Client: What surface does this minibinder cover on its target, a bacterial retaining alpha-galactosidase?

Target: MSQGTRCRQLAQYVIFESPLNMLCDNPTNYMKEPLCTNFIAKIPTVWDETIAISAEVAKHIVVARRSGKDWYIGGMTDWDKRAVEVDLSFLPAGTYKVEYFVDGINADKVAMDFKHGEAPFKSGEKLTVHMAPGGGFAAKLSLVK

Starting binder: SKKEERNIMRIYAEALIIEVKGFVRLFERENLSDEFLMEKFRSMMTEALAGVRSVPVDVLSPEVQDFIEKSAEEMLKYVQ

A model of the two together, with the target as the first chain:
């Protein structure tokens, strides 16, 4: 599906169980980006726990899902840009390595414009994530011993 | 658990109505002339609406129920 940014498309792999049916555009365009395809390849097909972190009816949703000890977060917005607070209080106590994909500054004009990074965050932290119009974000969280 | 399954169904429906709303706006604004792409969008929207309707009403919040009821006629215009 080509409605929205690259990060929104990544988020849908976490939010929906069968996200490929949501892709109606040329999926090979975003599959040419190794960072994105490698992330998609890591996403589990079976989840152990699912939590709604934040939601506004018909406007946005942020979902966390767990497979084993790893957590994934996916967020998506409608055609309005939004900032959401992601509260990490659902995580078991500890410090997590967070690999993230967030909309780039021009994602509303160039759907493939995204920012990728890794950073440590503690359980219980509150993070503000900005989504472009038709945007989203995705993250993988792994406990650091 | 039965409680977890209902939570998953609620989340599924809430995500799907965002997608359906996005498709409606896309149909209204883009004047898509590519017949193959249009049929793909209609098929995806049809599937999303079927997914929403498969969720038991008592799982949905009153706000979600109200949105679906108010939006149903608009959404159906684009799945035929």
């Amino acid at each position: 599906m080509s409605q929205g940014t690259r990060c929104r498309q990544l988020a849908q792999y976490v939010i929906f169980e069968s996200p490929l049916n949501m892709l109606c555009d040329n999926p090979t365009n975003y599959m040419k980006e190794p960072l994105c395809t490698n992330f998609i390849a890591k996403i589990p097909t079976v989840w152990d726990e699912t939590i709604a972190i934040s939601a506004e009816v018909a406007k946005h949703i942020v979902v966390a899902r767990r497979s084993g000890k790893d957590w994934y977060i996916g967020g998506m917005t409608d055609w309005d840009k939004r900032a959401v607070e992601v509260d990490l209080s659902f995580l078991p106590a500890g410090t997590y390595k967070v690999e993230y994909f967030v909309d780039g500054i021009n994602a509303d004009k160039v759907a493939m414009d995204f920012k990728h990074g890794e950073a440590p965050f503690k359980s219980g932290e509150k993070l503000t994530v900005h989504m472009a119009p038709g945007g989203g974000f995705a993250a993988k969280l792994s406990l650091v011993k | 658990s039965k409680k977890e399954e209902r939570n998953i169904m609620r989340i599924y429906a809430e995500a799907l109505i965002i997608e359906v709303k996005g498709f409606v706006r896309l149909f209204e604004r883009e004047n898509l002339s590519d017949e193959f792409l249009m049929e793909k969008f209609r098929s995806m929207m049809t599937e999303a609406l079927a997914g929403v309707r498969s969720v038991p009403v008592d799982v949905l919040s009153p706000e979600v129920q109200d949105f679906i009821e108010k939006s149903a006629e608009e959404m159906l215009k684009y799945v035929q």

Consultant: Its first helix lies across the target's F16, A52, A58, I61 and W79, with charged R8 and D78 alongside. All structures and binding outcomes here are computed, not measured.

Client: I'm curious whether the binder edits R25V and L26T hold the target more firmly than the starting design.

Consultant: No, much less firmly, by prediction. Binder R25 rests against target W79, a contact the short valine loses, while T26 only grazes target M1 and Q3. Arginine's reach may matter. Both edits are dropped.

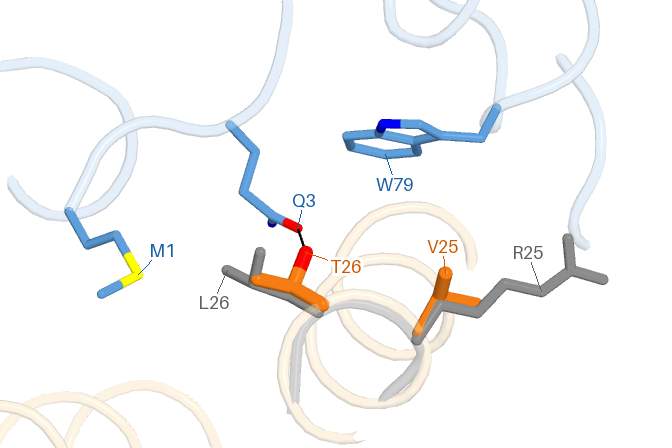
R25V and L26T near target M1, Q3 and W79, with old side chains gray, new ones orange and target residues blue. Throughout, dashed lines are the polar contacts of just the one model drawn; the text follows the consensus of the predictions, so the two can differ.

Client: Does the I11A, I18Y, F41Y variant bind more tightly?

Consultant: No; predicted binding is far weaker, with no reliable placement. Binder I11 normally covers target A52 and V63, and I18 nestles among A58 to I61, M76 and D78. Alanine may leave a gap and tyrosine may crowd. F41 has little contact to lose.

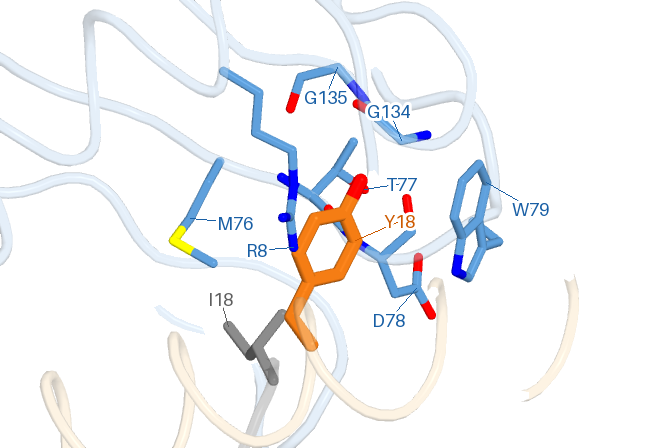
I18Y laid onto the earlier pose, near target M76, D78 and W79.

Client: Is binding gained or reduced with A15T and L26M?

Consultant: Sharply reduced in the prediction, and the pose is uncertain. Binder A15 touches target F16, while L26 has no lasting contact. Neither edit can be blamed individually.

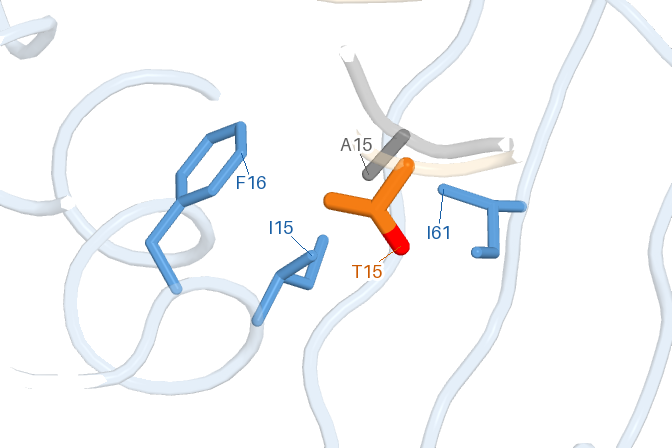
A15T beside target I15, F16 and I61.

Client: Do F41A, M44L and V64L give a firmer hold?

Consultant: No, the modelled hold is much looser. In the binder's second helix, position 44 trades target M1 and C24 for M22, and 41 stays marginal. Position 64 keeps target V57. Shrinking F41 might disturb the binder's own core. The starting design stays.

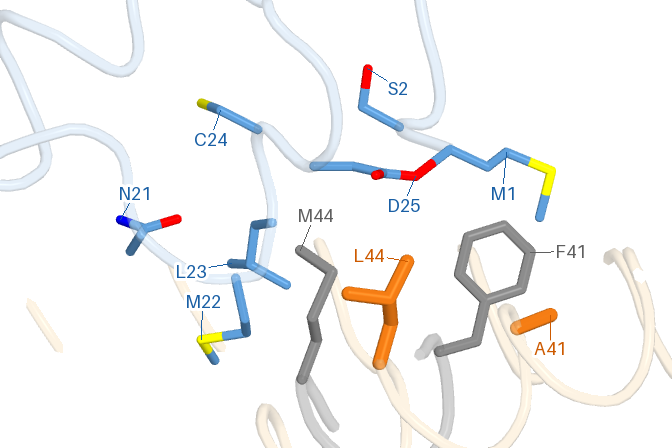
M44L and F41A near target M1, M22 and C24.

Client: Is binding tighter with E14L, A15T and E28G?

Consultant: Yes, much tighter, as predicted. Binder E14 only skims the target, whereas leucine settles against V57 and I61, a greasy patch that plausibly suits it better than a charge. T15 extends from target F16 to I15 and M76, though binder I18 loses M76. G28, in a loop, makes no steady contact. Binder Y12 also gains hydrogen bonds to target E17 and R65. The edits share the credit, and this becomes the best design so far.

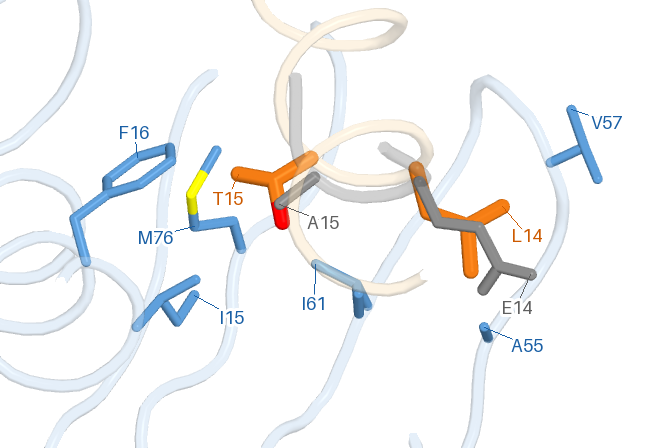
E14L and A15T among target I15, F16, V57, I61 and M76.

Client: On that design, do I8K and R25M gain or reduce binding?

Consultant: They greatly reduce predicted binding. Binder position 8 exchanges packing against target T50 for a salt bridge to E17, and M25 still reaches target W79. An exposed salt bridge may not repay lost packing, since water competes for both charges.

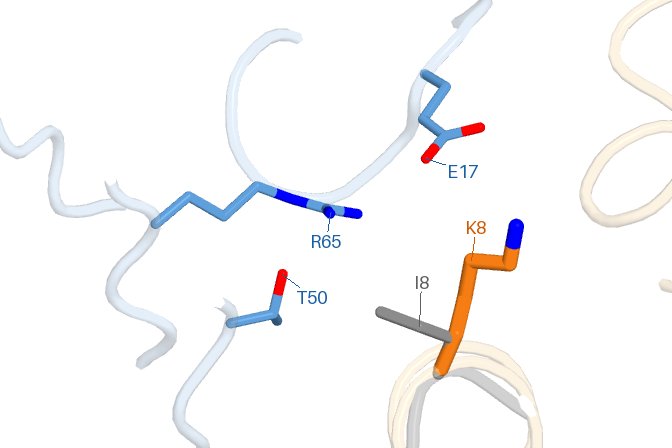
I8K near target E17, T50 and R65.

Client: Is the target held more firmly with L26M and E69Q?

Consultant: No, less firmly in the model. Binder position 26 shifts from target M1 to Q3, and binder R53 loses target N21. Position 69, in the third helix, has no steady contact either way. These small changes offer no clear explanation.

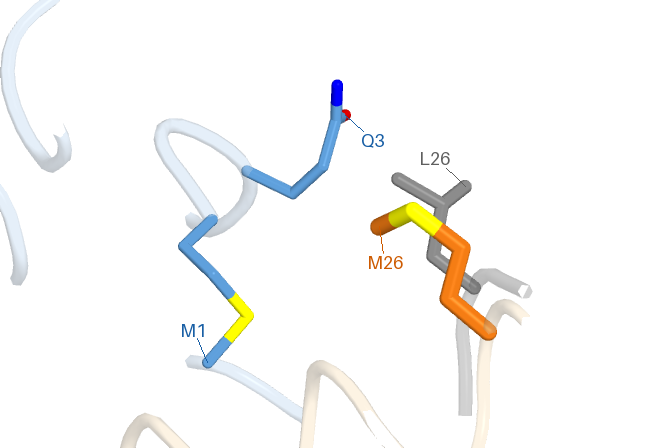
L26M beside target M1 and Q3.

Client: Does the R10T, F27Y, Q65R variant bind more tightly?

Consultant: No; binding is expected to be far weaker, and no trustworthy pose emerges. Binder F27 leans on target M1, where an added hydroxyl might fit poorly. R10 only brushes target A52 and Q65 has no stable contact, so the cause is unclear.

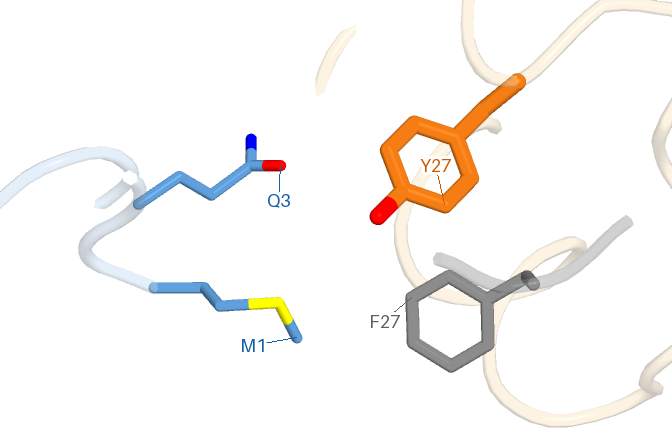
F27Y laid onto the earlier pose, near target M1 and Q3.

Client: Is binding gained or reduced with L26M and Q65R together?

Consultant: Predicted binding drops steeply, again without a dependable pose. Binder L26 normally meets target M1. Every variant carrying either edit has fared worse, but neither appears alone.

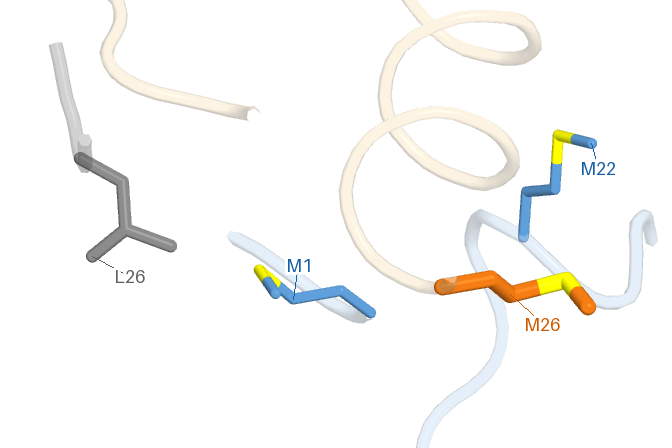
L26M laid onto the earlier pose, near target M1 and M22.

Client: I'd like to know whether E4H and I11W make the hold firmer.

Consultant: No, far less firm by computation, and the placement is doubtful. Binder E4 hardly reaches target D48, but I11 fits against A52 and V63. Tryptophan may be too large there, just as alanine may be too small.

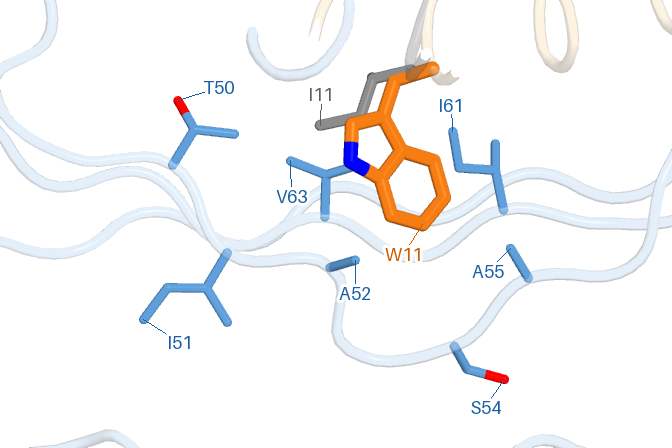
I11W near target A52, I61 and V63.

Client: Do R6L and A50S give tighter binding?

Consultant: Yes, predicted binding is tighter. Neither binder position has a steady target contact before or after. Just beyond position 50, however, binder V52 now meets target E17, and R53 and S54 form backbone hydrogen bonds to it, although R53 loses N21. The edits may indirectly reposition that loop. Both join the best design so far.

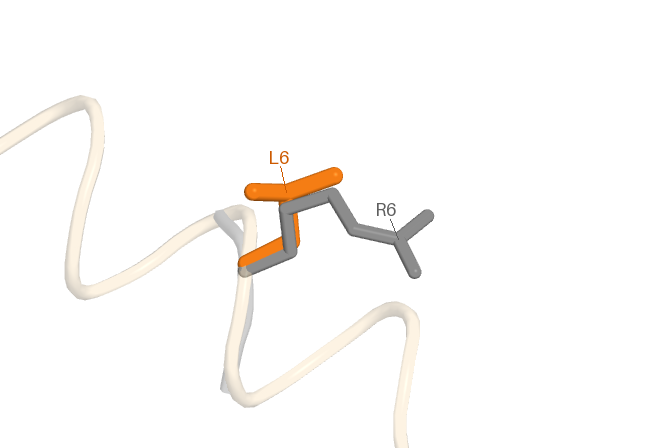
R6L, with no target residue close enough to be drawn.

Client: From there, is binding gained or reduced with R25L, A48L and V52T?

Consultant: Reduced, the model says. Binder L25 keeps target W79, but A48 touches both F16 and L20, whereas leucine retains only F16. T52 largely withdraws from target E17, and binder E47 loses L20. Extra bulk at 48 may push the second helix away.

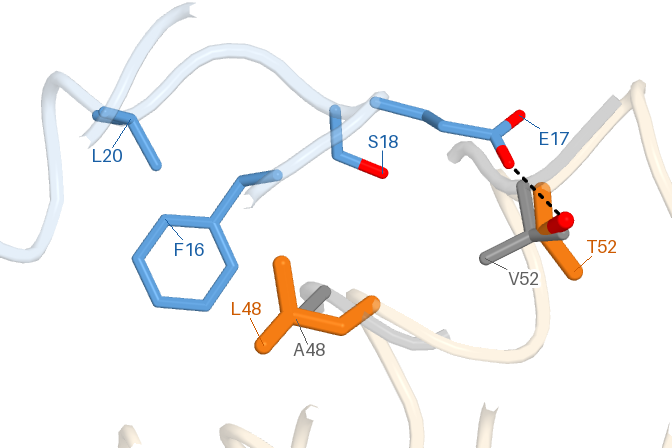
A48L and V52T near target F16, E17 and L20.

Client: Do L14Y, I18D and G51A leave the target more firmly bound?

Consultant: No, much less firmly in the prediction, with no convincing pose. Aspartate replaces binder I18's hydrophobic packing with a negative charge near target D78, which could repel it. Tyrosine may crowd target V57 and I61, and alanine may hinder binder G51's backbone hydrogen bond to target S18.

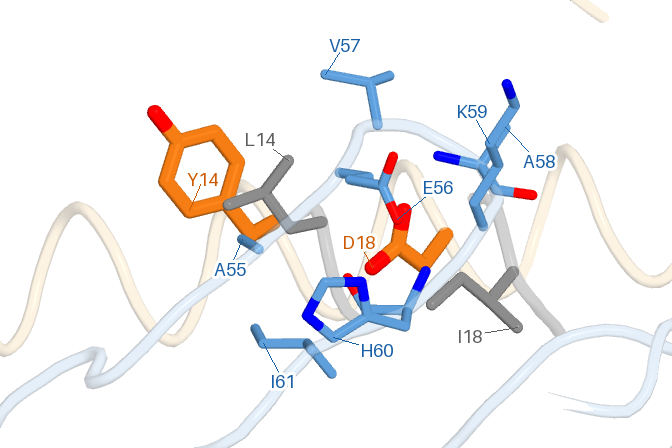
I18D and L14Y laid onto the earlier pose, near target V57, A58 and I61.

Client: Does the I8Y, I17Y, E47I variant bind more tightly?

Consultant: No; modelled binding is far weaker despite new contacts. Binder Y8 hydrogen-bonds to target E17, T50 and R65, and Y17 adds V57 to A58. But position 47 loses target L20, M22 and its hydrogen bond to N21's backbone, merely touching N21, and binder I11 loses V63. Those losses may outweigh the additions.

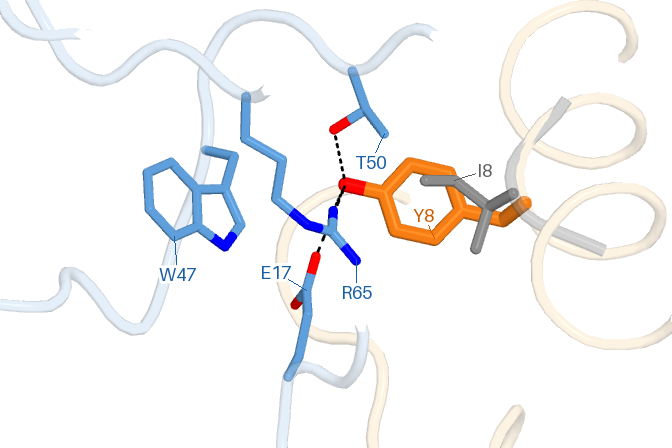
I8Y among target E17, W47, T50 and R65.

Client: Gained or reduced with E47L and G51M?

Consultant: Greatly reduced, by prediction, and the binder shifts. Both positions lose their target contacts, including the hydrogen bonds to N21 and S18, and the binder loop's backbone bonds to E17 vanish. Glycine, having no side chain, probably permits a close approach that methionine blocks.

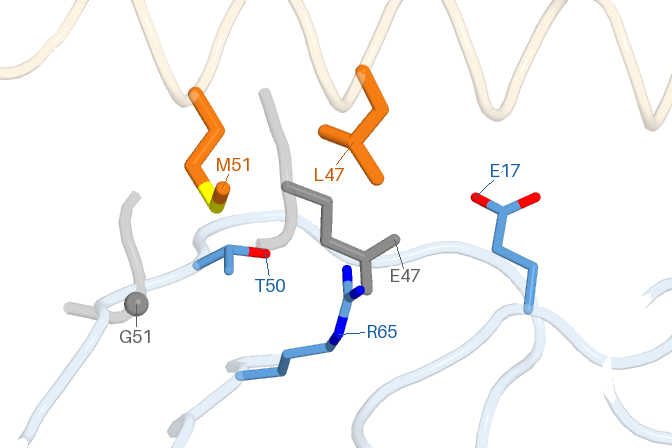
E47L and G51M, with the old binder laid onto the new pose, near target E17, T50 and R65.

Client: Is the hold firmer with I11L, E47L and R53D?

Consultant: No, it is predicted to be looser. Binder L11 preserves target A52 and V63, and D53 keeps the backbone bond to E17. L47 finds target L23 but gives up L20, M22 and the N21 hydrogen bond, which leucine's side chain cannot make. That loss is a plausible cause.

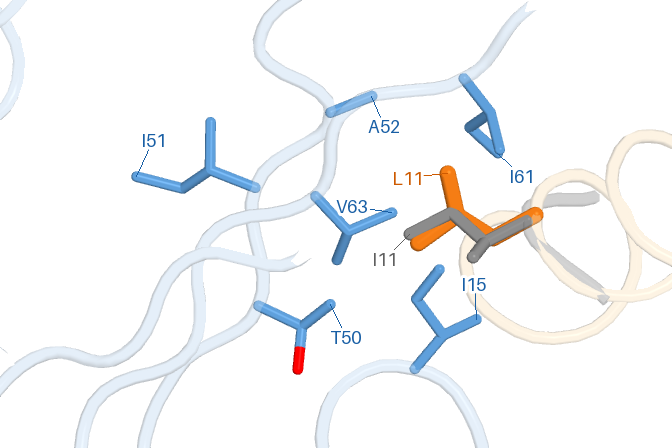
I11L near target A52, I61 and V63.

Client: Which design comes out best overall?

Consultant: The one carrying R6L, E14L, A15T, E28G and A50S. It has a confidently modelled interface and far stronger predicted binding than the start.

Final binder: SKKEELNIMRIYALTLIIEVKGFVRLFGRENLSDEFLMEKFRSMMTEALSGVRSVPVDVLSPEVQDFIEKSAEEMLKYVQ

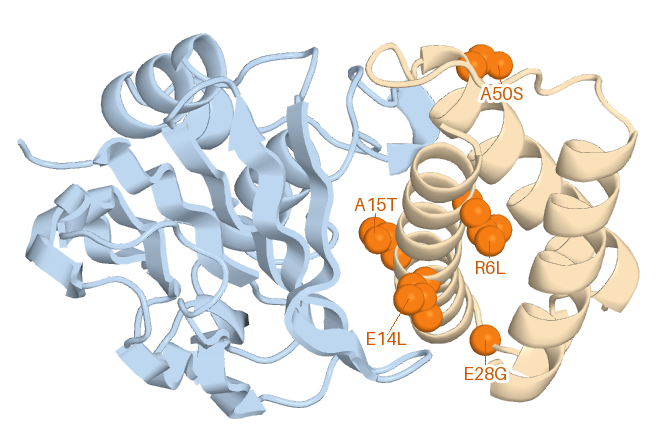
The final complex, with the target pale blue, the binder pale orange and side chains that differ from the start as orange spheres.

Client: What does this target want from a binder?

Consultant: The predictions favor medium-sized hydrophobic side chains along the first helix: I11 against target A52 and V63, L14 against V57 and I61, and I18 against A58 to I61. Binder Y12, T15 and L16 surround target F16. Polar partners flank these: binder E19 pairs with target R8, K21 with D78, and R25 lies against W79.

In the second helix they favor E47, bonded to target N21's backbone, and small residues at 48 and 51, with the following loop hydrogen-bonded to target E17. Edits come in groups, so single-position lessons remain inferences. Still, the predictions argue against drastic size changes at 11, bulk or charge at 18, enlarging 48 or 51, and hydrophobic replacements for R25 or E47.